# Substitutions in a minibinder against a CdiA tRNA nuclease domain

The target is a tRNA nuclease CdiA C-terminal domain-containing protein from Cyanophyceae, possibly just one domain of it: MDSINQKRQQYEAAGLEYEKYYFDERTGGYVLIHQGHNRNEGFESEVSVAKAFARRGYQVELVNEQGEEGQRQFDALVNGEPWEFKELTSKARNVKNAIQKGIKIAKYQAPRIAYHINREADTRLINAGIKNALFWDDDQKITLVAVVRSGTLQVLSREDIDNGKLFG

The starting binder has 72 residues: MTKAEKRELAQAIKRIVRQLRAEFTREASANPELARALAKAKDLNPEDAIDAEFSDLMEEYFPDIINFDFDD

Modelled complex:
Amino acid sequence: MDSINQKRQQYEAAGLEYEKYYFDERTGGYVLIHQGHNRNEGFESEVSVAKAFARRGYQVELVNEQGEEGQRQFDALVNGEPWEFKELTSKARNVKNAIQKGIKIAKYQAPRIAYHINREADTRLINAGIKNALFWDDDQKITLVAVVRSGTLQVLSREDIDNGKLFG
Amino acid sequence: MTKAEKRELAQAIKRIVRQLRAEFTREASANPELARALAKAKDLNPEDAIDAEFSDLMEEYFPDIINFDFDD
Repeated sequence: MDSINQKRQQYEAAGLEYEKYYFDERTGGYVLIHQGHNRNEGFESEVSVAKAFARRGYQVELVNEQGEEGQRQFDALVNGEPWEFKELTSKARNVKNAIQKGIKIAKYQAPRIAYHINREADTRLINAGIKNALFWDDDQKITLVAVVRSGTLQVLSREDIDNGKLFG
Repeated sequence: MTKAEKRELAQAIKRIVRQLRAEFTREASANPELARALAKAKDLNPEDAIDAEFSDLMEEYFPDIINFDFDD
């Protein structure tokens, strides 16, 4: 109770450049959205991911995306750490290859990648795509991977995945 | 081929691909005009843009290598 009240105070104290988008009364997790964050086609997915984190007690900020050209750009701070959010939609013809490619691209934006599975997909193909992406990540830029599916969140480290832990 | 043999082959291929990536990176980094063009095209710093371009070329020309299935 006191911890949730402290998190609420943090949320309410956010500067005017932030929209106070969501506060989870059960966990104290929240979503803040910077006014400079792009609300393009993928925004609904970004919000869905952010809320999934907040329901687990994370403090999420969708960041200011008005920055210098060629600078690394990530979507969010989750408990102060950079994350890139990716989405698998029905447009993907090959689930495994789409996830693998999405992580390949995302690793240049953040070391922590959340994948929103916004369609029906075989869990085995989801895991295979993630595992392949980590295999080819020679510099080990990726440290954490999250899967968001039907509003639930699961987070595994590179070590977890390399040791055979699976999503789902 | 056994699962263990597939794993060994994948590791051998990865070593070769790593060598190619290193050579590509060195050549591209020595060309500032190319490095800047890649950085602009990919919206990344030059070093990351070069690495991403190598990965894109491997996917384009050697998709069977890049998409190798460890679980089959």

On the target, the site includes a helical stretch bearing K96, K104 and Y108, another bearing N132, F135 and W136, and loops with G70, R72, D138 and K141. Binder helix 3 lies against the first stretch, while helices 1 and 4 and the C-terminal tail meet the second.

Every structure and binding outcome here is a computational prediction, and none comes from an assay. Each candidate is built on and compared with the baseline, the best design so far, and only improvements are carried forward.

## I66F

I66, in binder helix 4, rests against target W136 and hydrogen-bonds through its backbone to Q100 and W136. With I66F, predicted binding goes down.

Phenylalanine still touches W136, but the backbone bond shifts from W136 to N132, and binder N67 loses its bond to target K96. The ring probably displaces this segment.

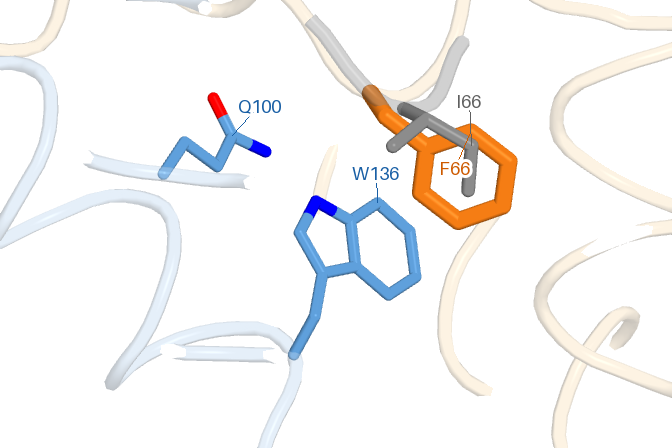
I66F beside target Q100 and W136, with the old side chain gray, the new one orange and target residues blue. Each close-up shows one of several predicted models, with close polar atoms joined by dashes; the text counts only contacts that most of the models share.

## V17E, D51S and I66A

Binder V17 (helix 1) and I66 touch target W136, while D51 (helix 3) hydrogen-bonds to target Y108. These substitutions modify the binder together, and its predicted affinity falls.

S51 keeps the hydrogen bond, but E17 puts negative charge near target D138. Binder A66 and I65 no longer pack against W136, although I13 now does. Repulsion and thinner packing are both plausible causes.

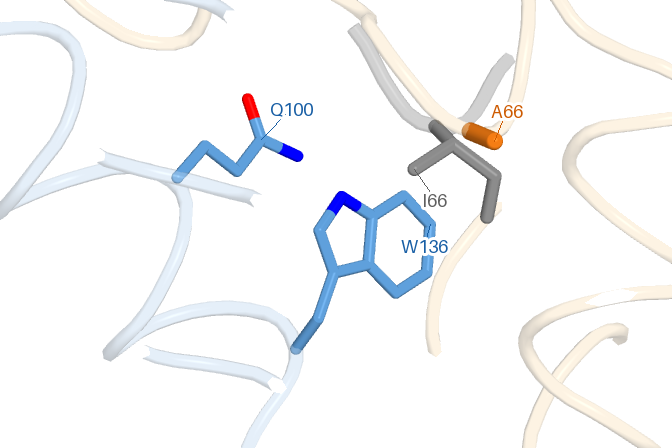
I66A with target Q100 and W136.

## E59M

E59, in binder helix 3, only grazes target K104. With E59M, affinity will probably decrease sharply.

Methionine lies against K104, so the contacts do not explain the drop. Removing an acid near the lysine may cost something in this background.

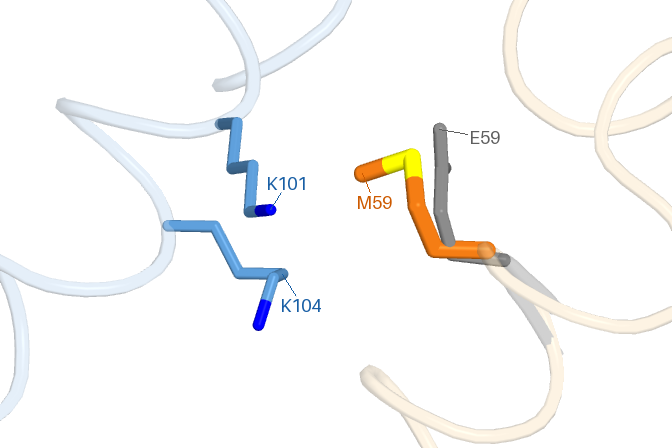
E59M with target K101 and K104.

## I66G

I66G removes the binder side chain that rests on target W136. Predicted binding heads steeply downward.

The binder can no longer be placed reliably. Glycine offers no packing and loosens helices, which could disturb the backbone bonds to the target here.

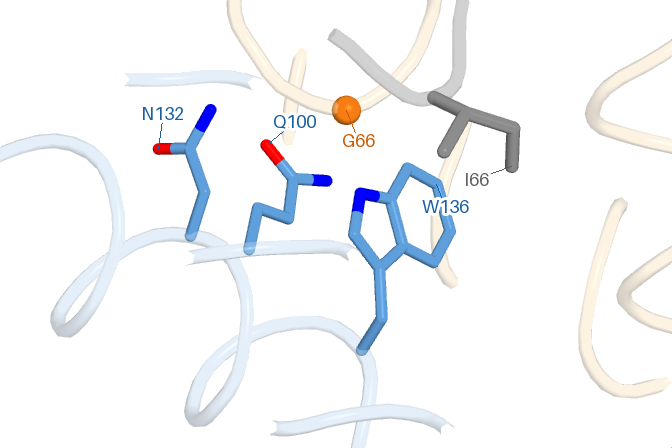
I66G overlaid on the baseline pose, with target Q100, N132 and W136.

## F70K

F70, in the binder's tail, lies against target N132 and F135. Lysine takes its place, and modelled affinity falls a long way.

No dependable binding mode emerges. A flexible, charged chain is probably a poor partner for the ring of F135.

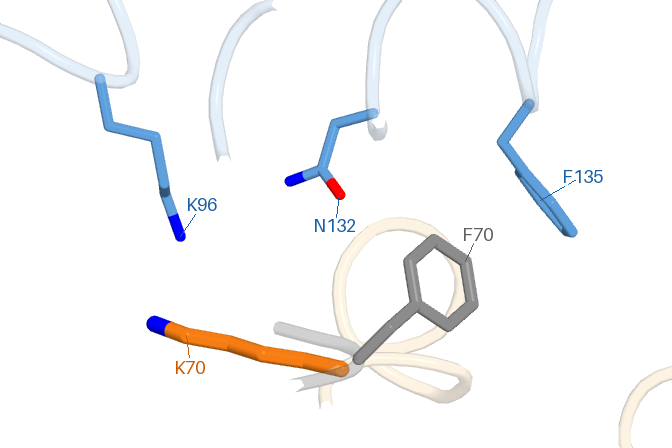
F70K with target K96, N132 and F135.

## D43L

D43, in a binder loop, hydrogen-bonds to the backbone of target G70. After D43L, affinity is expected to decrease greatly.

The binder's position becomes uncertain. Leucine's side chain cannot accept a hydrogen bond, so the loop may lose an anchor.

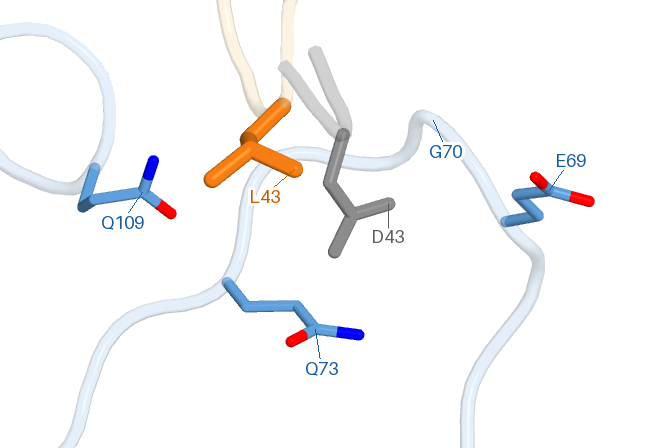
D43L overlaid on the baseline pose, with target E69, G70, Q73 and Q109.

## N45S

N45, in the same binder loop, has no persistent target contact. N45S leaves predicted binding essentially level.

Serine just brushes target G70, consistent with a peripheral position. The baseline keeps asparagine.

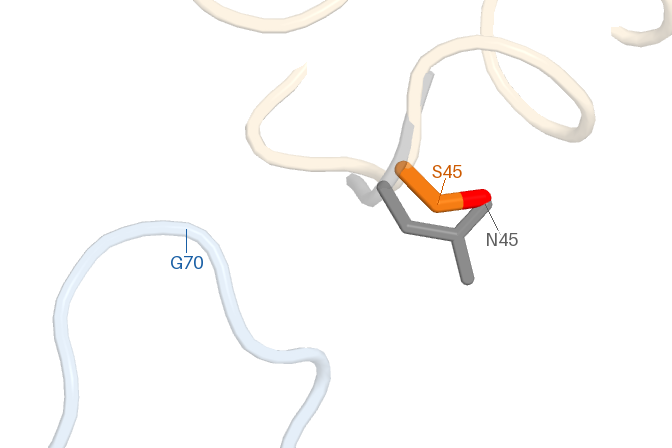
N45S with target G70.

## F70D

F70D puts an acid in place of the binder ring that meets target N132 and F135. Computed affinity falls steeply.

Again there is no trustworthy placement. Both charge signs fare badly, suggesting that the missing aromatic surface is what matters.

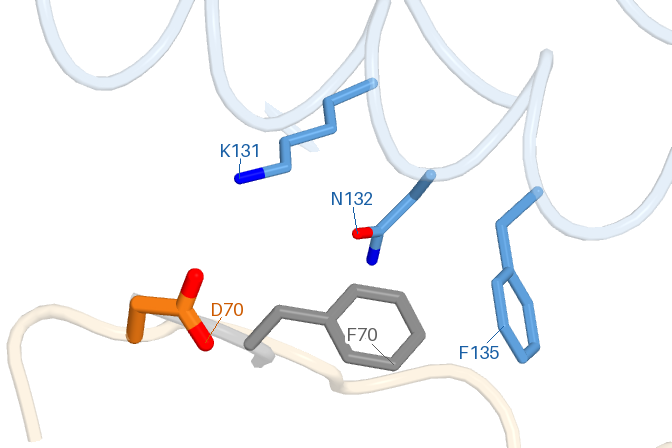
F70D overlaid on the baseline pose, with target K131, N132 and F135.

## A52L

A52, in binder helix 3, touches target Y108. With A52L, affinity will probably increase substantially, and this candidate becomes the baseline.

Leucine keeps that partner and likely fills the space beside its ring more completely. Elsewhere, binder A10 now meets target F135 and binder E59 meets target K101, while binder R21 gives up its salt bridge to target D138.

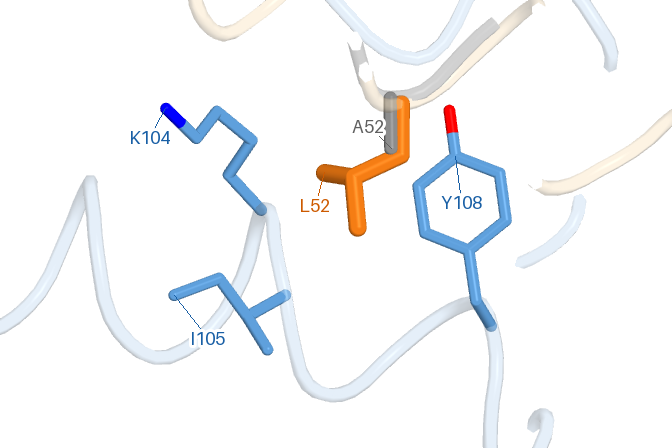
A52L with target K104, I105 and Y108.

## E59K

In this baseline, binder E59 touches target K101 and forms a salt bridge with K104. E59K sends predicted binding sharply downward.

The model finds no convincing arrangement. Positive charge facing these target lysines probably turns attraction into repulsion.

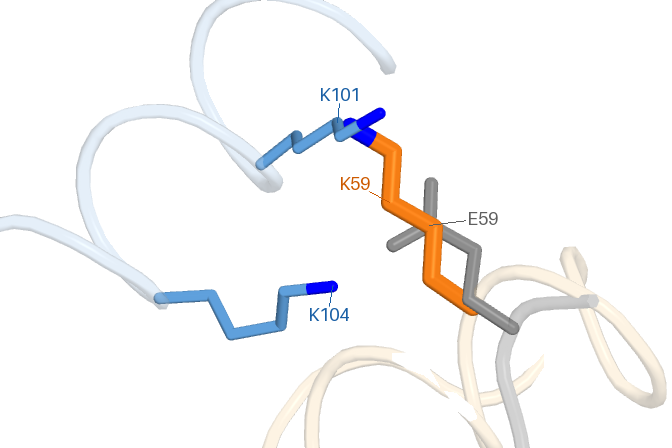
E59K overlaid on the baseline pose, with target K101 and K104.

## R21Y

R21, in binder helix 1, now pairs with target D139. Tyrosine replaces it, and predicted affinity falls markedly.

Y21 makes no lasting target contact. This acidic loop seems to favor a long, positive side chain.

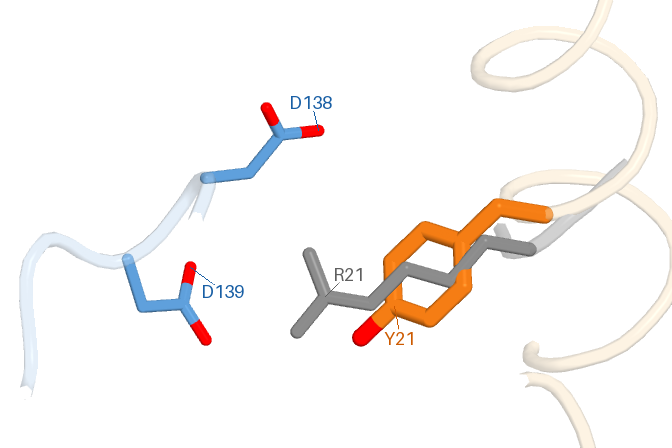
R21Y with target D138 and D139.

## L52W

Binder L52 sits against target Y108. With L52W, affinity is expected to decrease considerably.

Tryptophan reaches target R72 and I105 as well, and binder D43 and R21 gain interactions, but binder E59 loses its salt bridge to target K104. More contact need not mean a better fit: the indole may be too bulky for helix 3 to seat well.

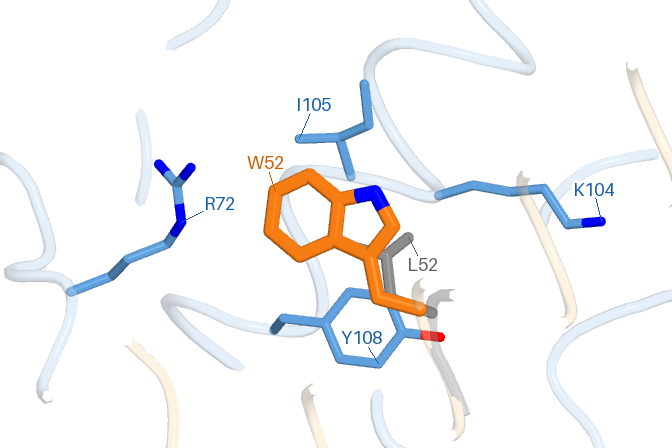
L52W with target R72, K104, I105 and Y108.

## I65Y

I65, in binder helix 4, leans on target W136. For I65Y, predicted binding runs strongly downward.

Tyrosine scarcely reaches W136. Binder N67 loses target K96 and N97, and binder F70 loses W136, despite some new contacts elsewhere. The larger side chain seems to unsettle helix 4 and the tail.

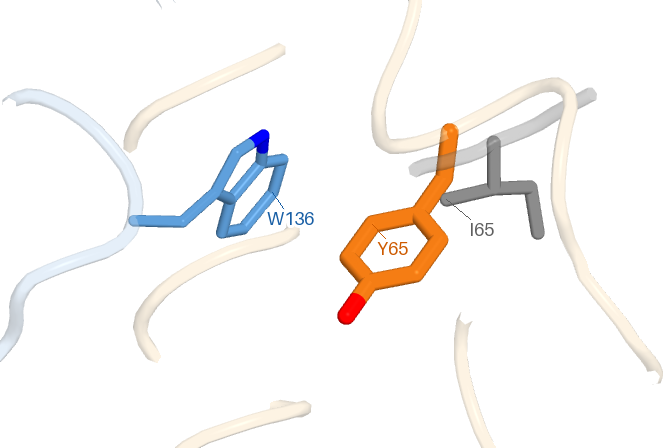
I65Y with target W136.

## F70W

Binder F70 now lies against target F135 and W136. It is enlarged to tryptophan, and predicted affinity rises, giving a new baseline.

W70 keeps both partners and adds a backbone hydrogen bond to target N132, while binder D69 gains a salt bridge to target K96. The broader ring plausibly steadies the tail.

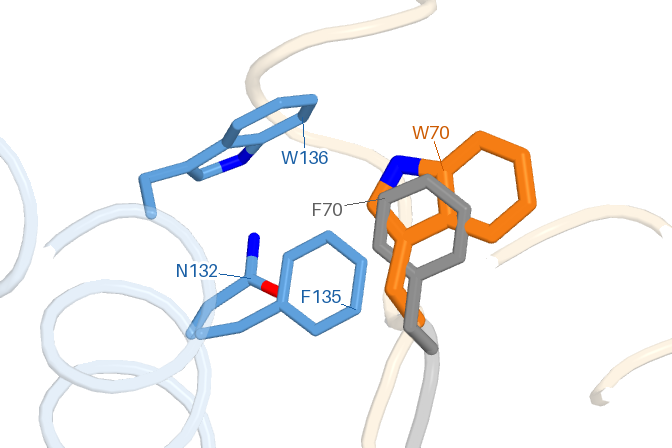
F70W with target N132, F135 and W136.

## R15E, E59M and D71V

Binder R15 (helix 1) has no regular target contact, E59 meets target K101 and K104, and D71 (tail) skims target K131, N132 and F135. With these substitutions, affinity will probably increase, and all three enter the baseline.

E15 stays clear of the target. M59 lies along both lysines without the salt bridge, and V71 nestles against target K131 and F135. Binder S55 gains a hydrogen bond to target K104, and binder D72 a backbone bond to target K131.

Added nonpolar packing may explain the gain, but no single substitution can be credited. E59M alone fared badly on the starting design, so it is either context-dependent or offset by its companions.

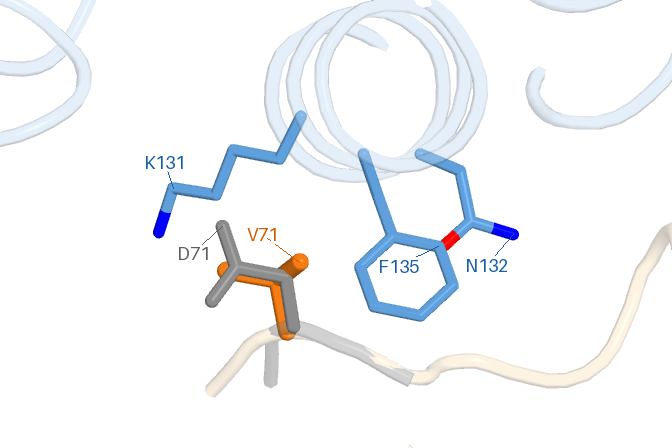
D71V with target K131, N132 and F135.

## R21H, I65R and W70I

Binder R21 pairs with target D139, I65 touches target W136, and W70 engages target N132, F135 and W136. Replacing all three takes predicted binding far downward.

The binder adopts a different pose, in which none of the new residues holds a stable target contact. Losing charge pairing and aromatic packing together is the likely cause.

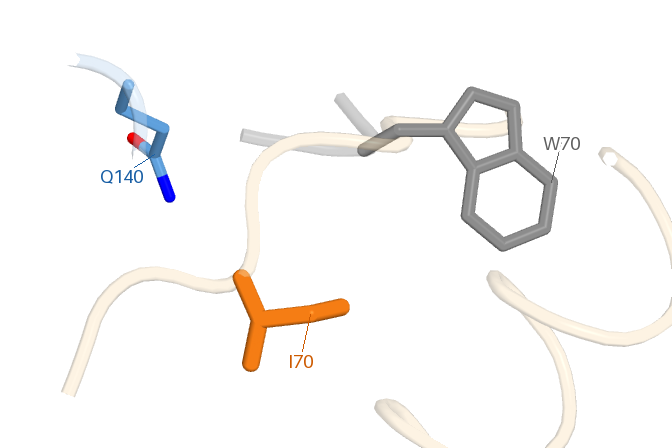
W70I with target Q140, the baseline binder overlaid on the new pose.

## A10L, D43L and D56N

Binder A10 (helix 1) touches target F135, D43 bonds to target G70, and D56 (helix 3) pairs with target K104. The binder is changed at all three, and its modelled affinity falls heavily.

L10 loses F135, L43 only brushes the target, and N56 trades the salt bridge for a hydrogen bond. Binder S55 and M59 also lose interactions. D43L was damaging alone and may account for much of this.

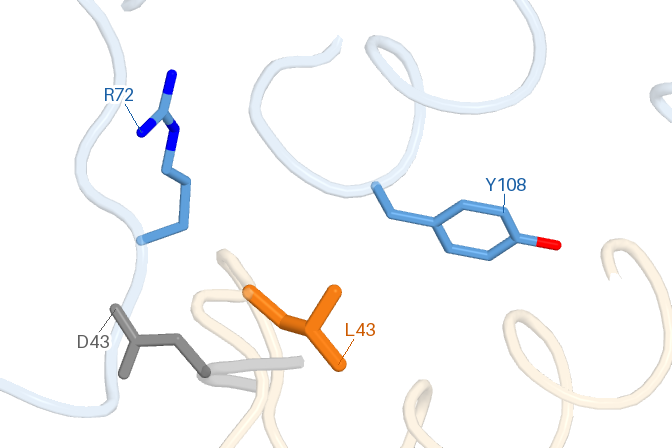
D43L with target R72 and Y108, the baseline binder overlaid on the new pose.

## D48Q

D48, in binder helix 3, touches target Y108 and forms a salt bridge with K141. Given D48Q, affinity will probably decrease.

Glutamine keeps Y108 but loses the salt bridge, and the binder's R21 and S55 lose their links to target D139 and K104. The negative charge appears useful here.

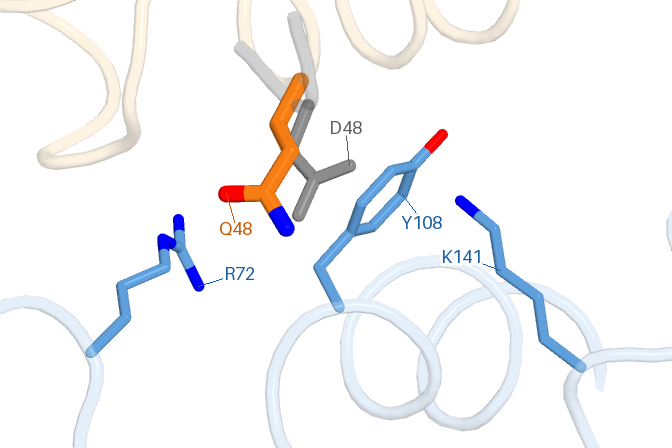
D48Q with target R72, Y108 and K141.

## R18G, L52P and N67D

Binder R18 (helix 1) pairs with target D138, L52 touches target Y108, and N67 (helix 4) meets target K96 and N97. Together, these substitutions drive predicted binding steeply downward.

No credible pose remains. Glycine removes a charge partner and proline probably distorts helix 3, but the individual effects cannot be separated.

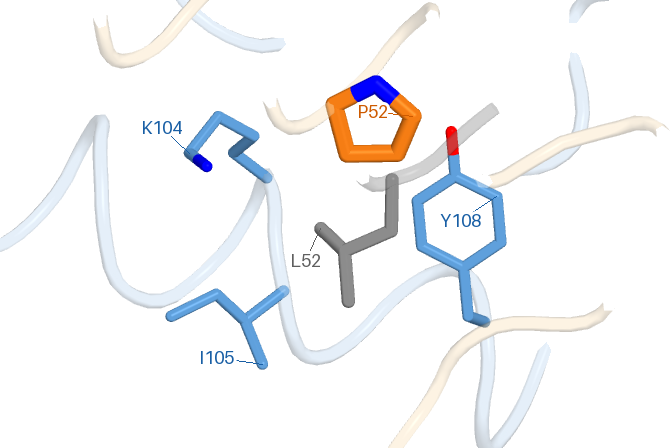
L52P overlaid on the baseline pose, with target K104, I105 and Y108.

## What the target wants from a binder

The best design carries R15E, A52L, E59M, F70W and D71V, and is predicted to bind far better than the start, with a confidently modelled interface: MTKAEKRELAQAIKEIVRQLRAEFTREASANPELARALAKAKDLNPEDAIDLEFSDLMMEYFPDIINFDWVD

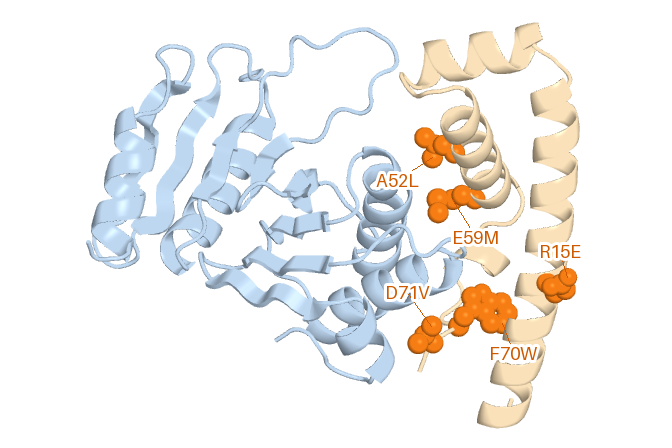
The final complex, with the target pale blue, the binder pale orange and the substituted side chains as orange spheres.

The predictions favor well-fitted nonpolar side chains on the target's aromatic patches. Against target Y108, binder position 52 does best with leucine, ahead of alanine and oversized tryptophan. Around target F135 and W136, they favor tryptophan at binder position 70 and isoleucine at 65 and 66, where larger rings fare worse.

Around these patches, they favor complementary polar groups: binder R21 facing target D139, D48 facing target K141, and D43 bonding to the backbone of target G70. Binder K14 and R18 pair with target D138, and D56 with target K104, though none was changed alone. Binder M59 and V71 are supported only in combination with E15.

The predictions argue against charge at binder position 70, lysine at 59, leucine at 43 and glycine at 66, and probably against proline within helix 3.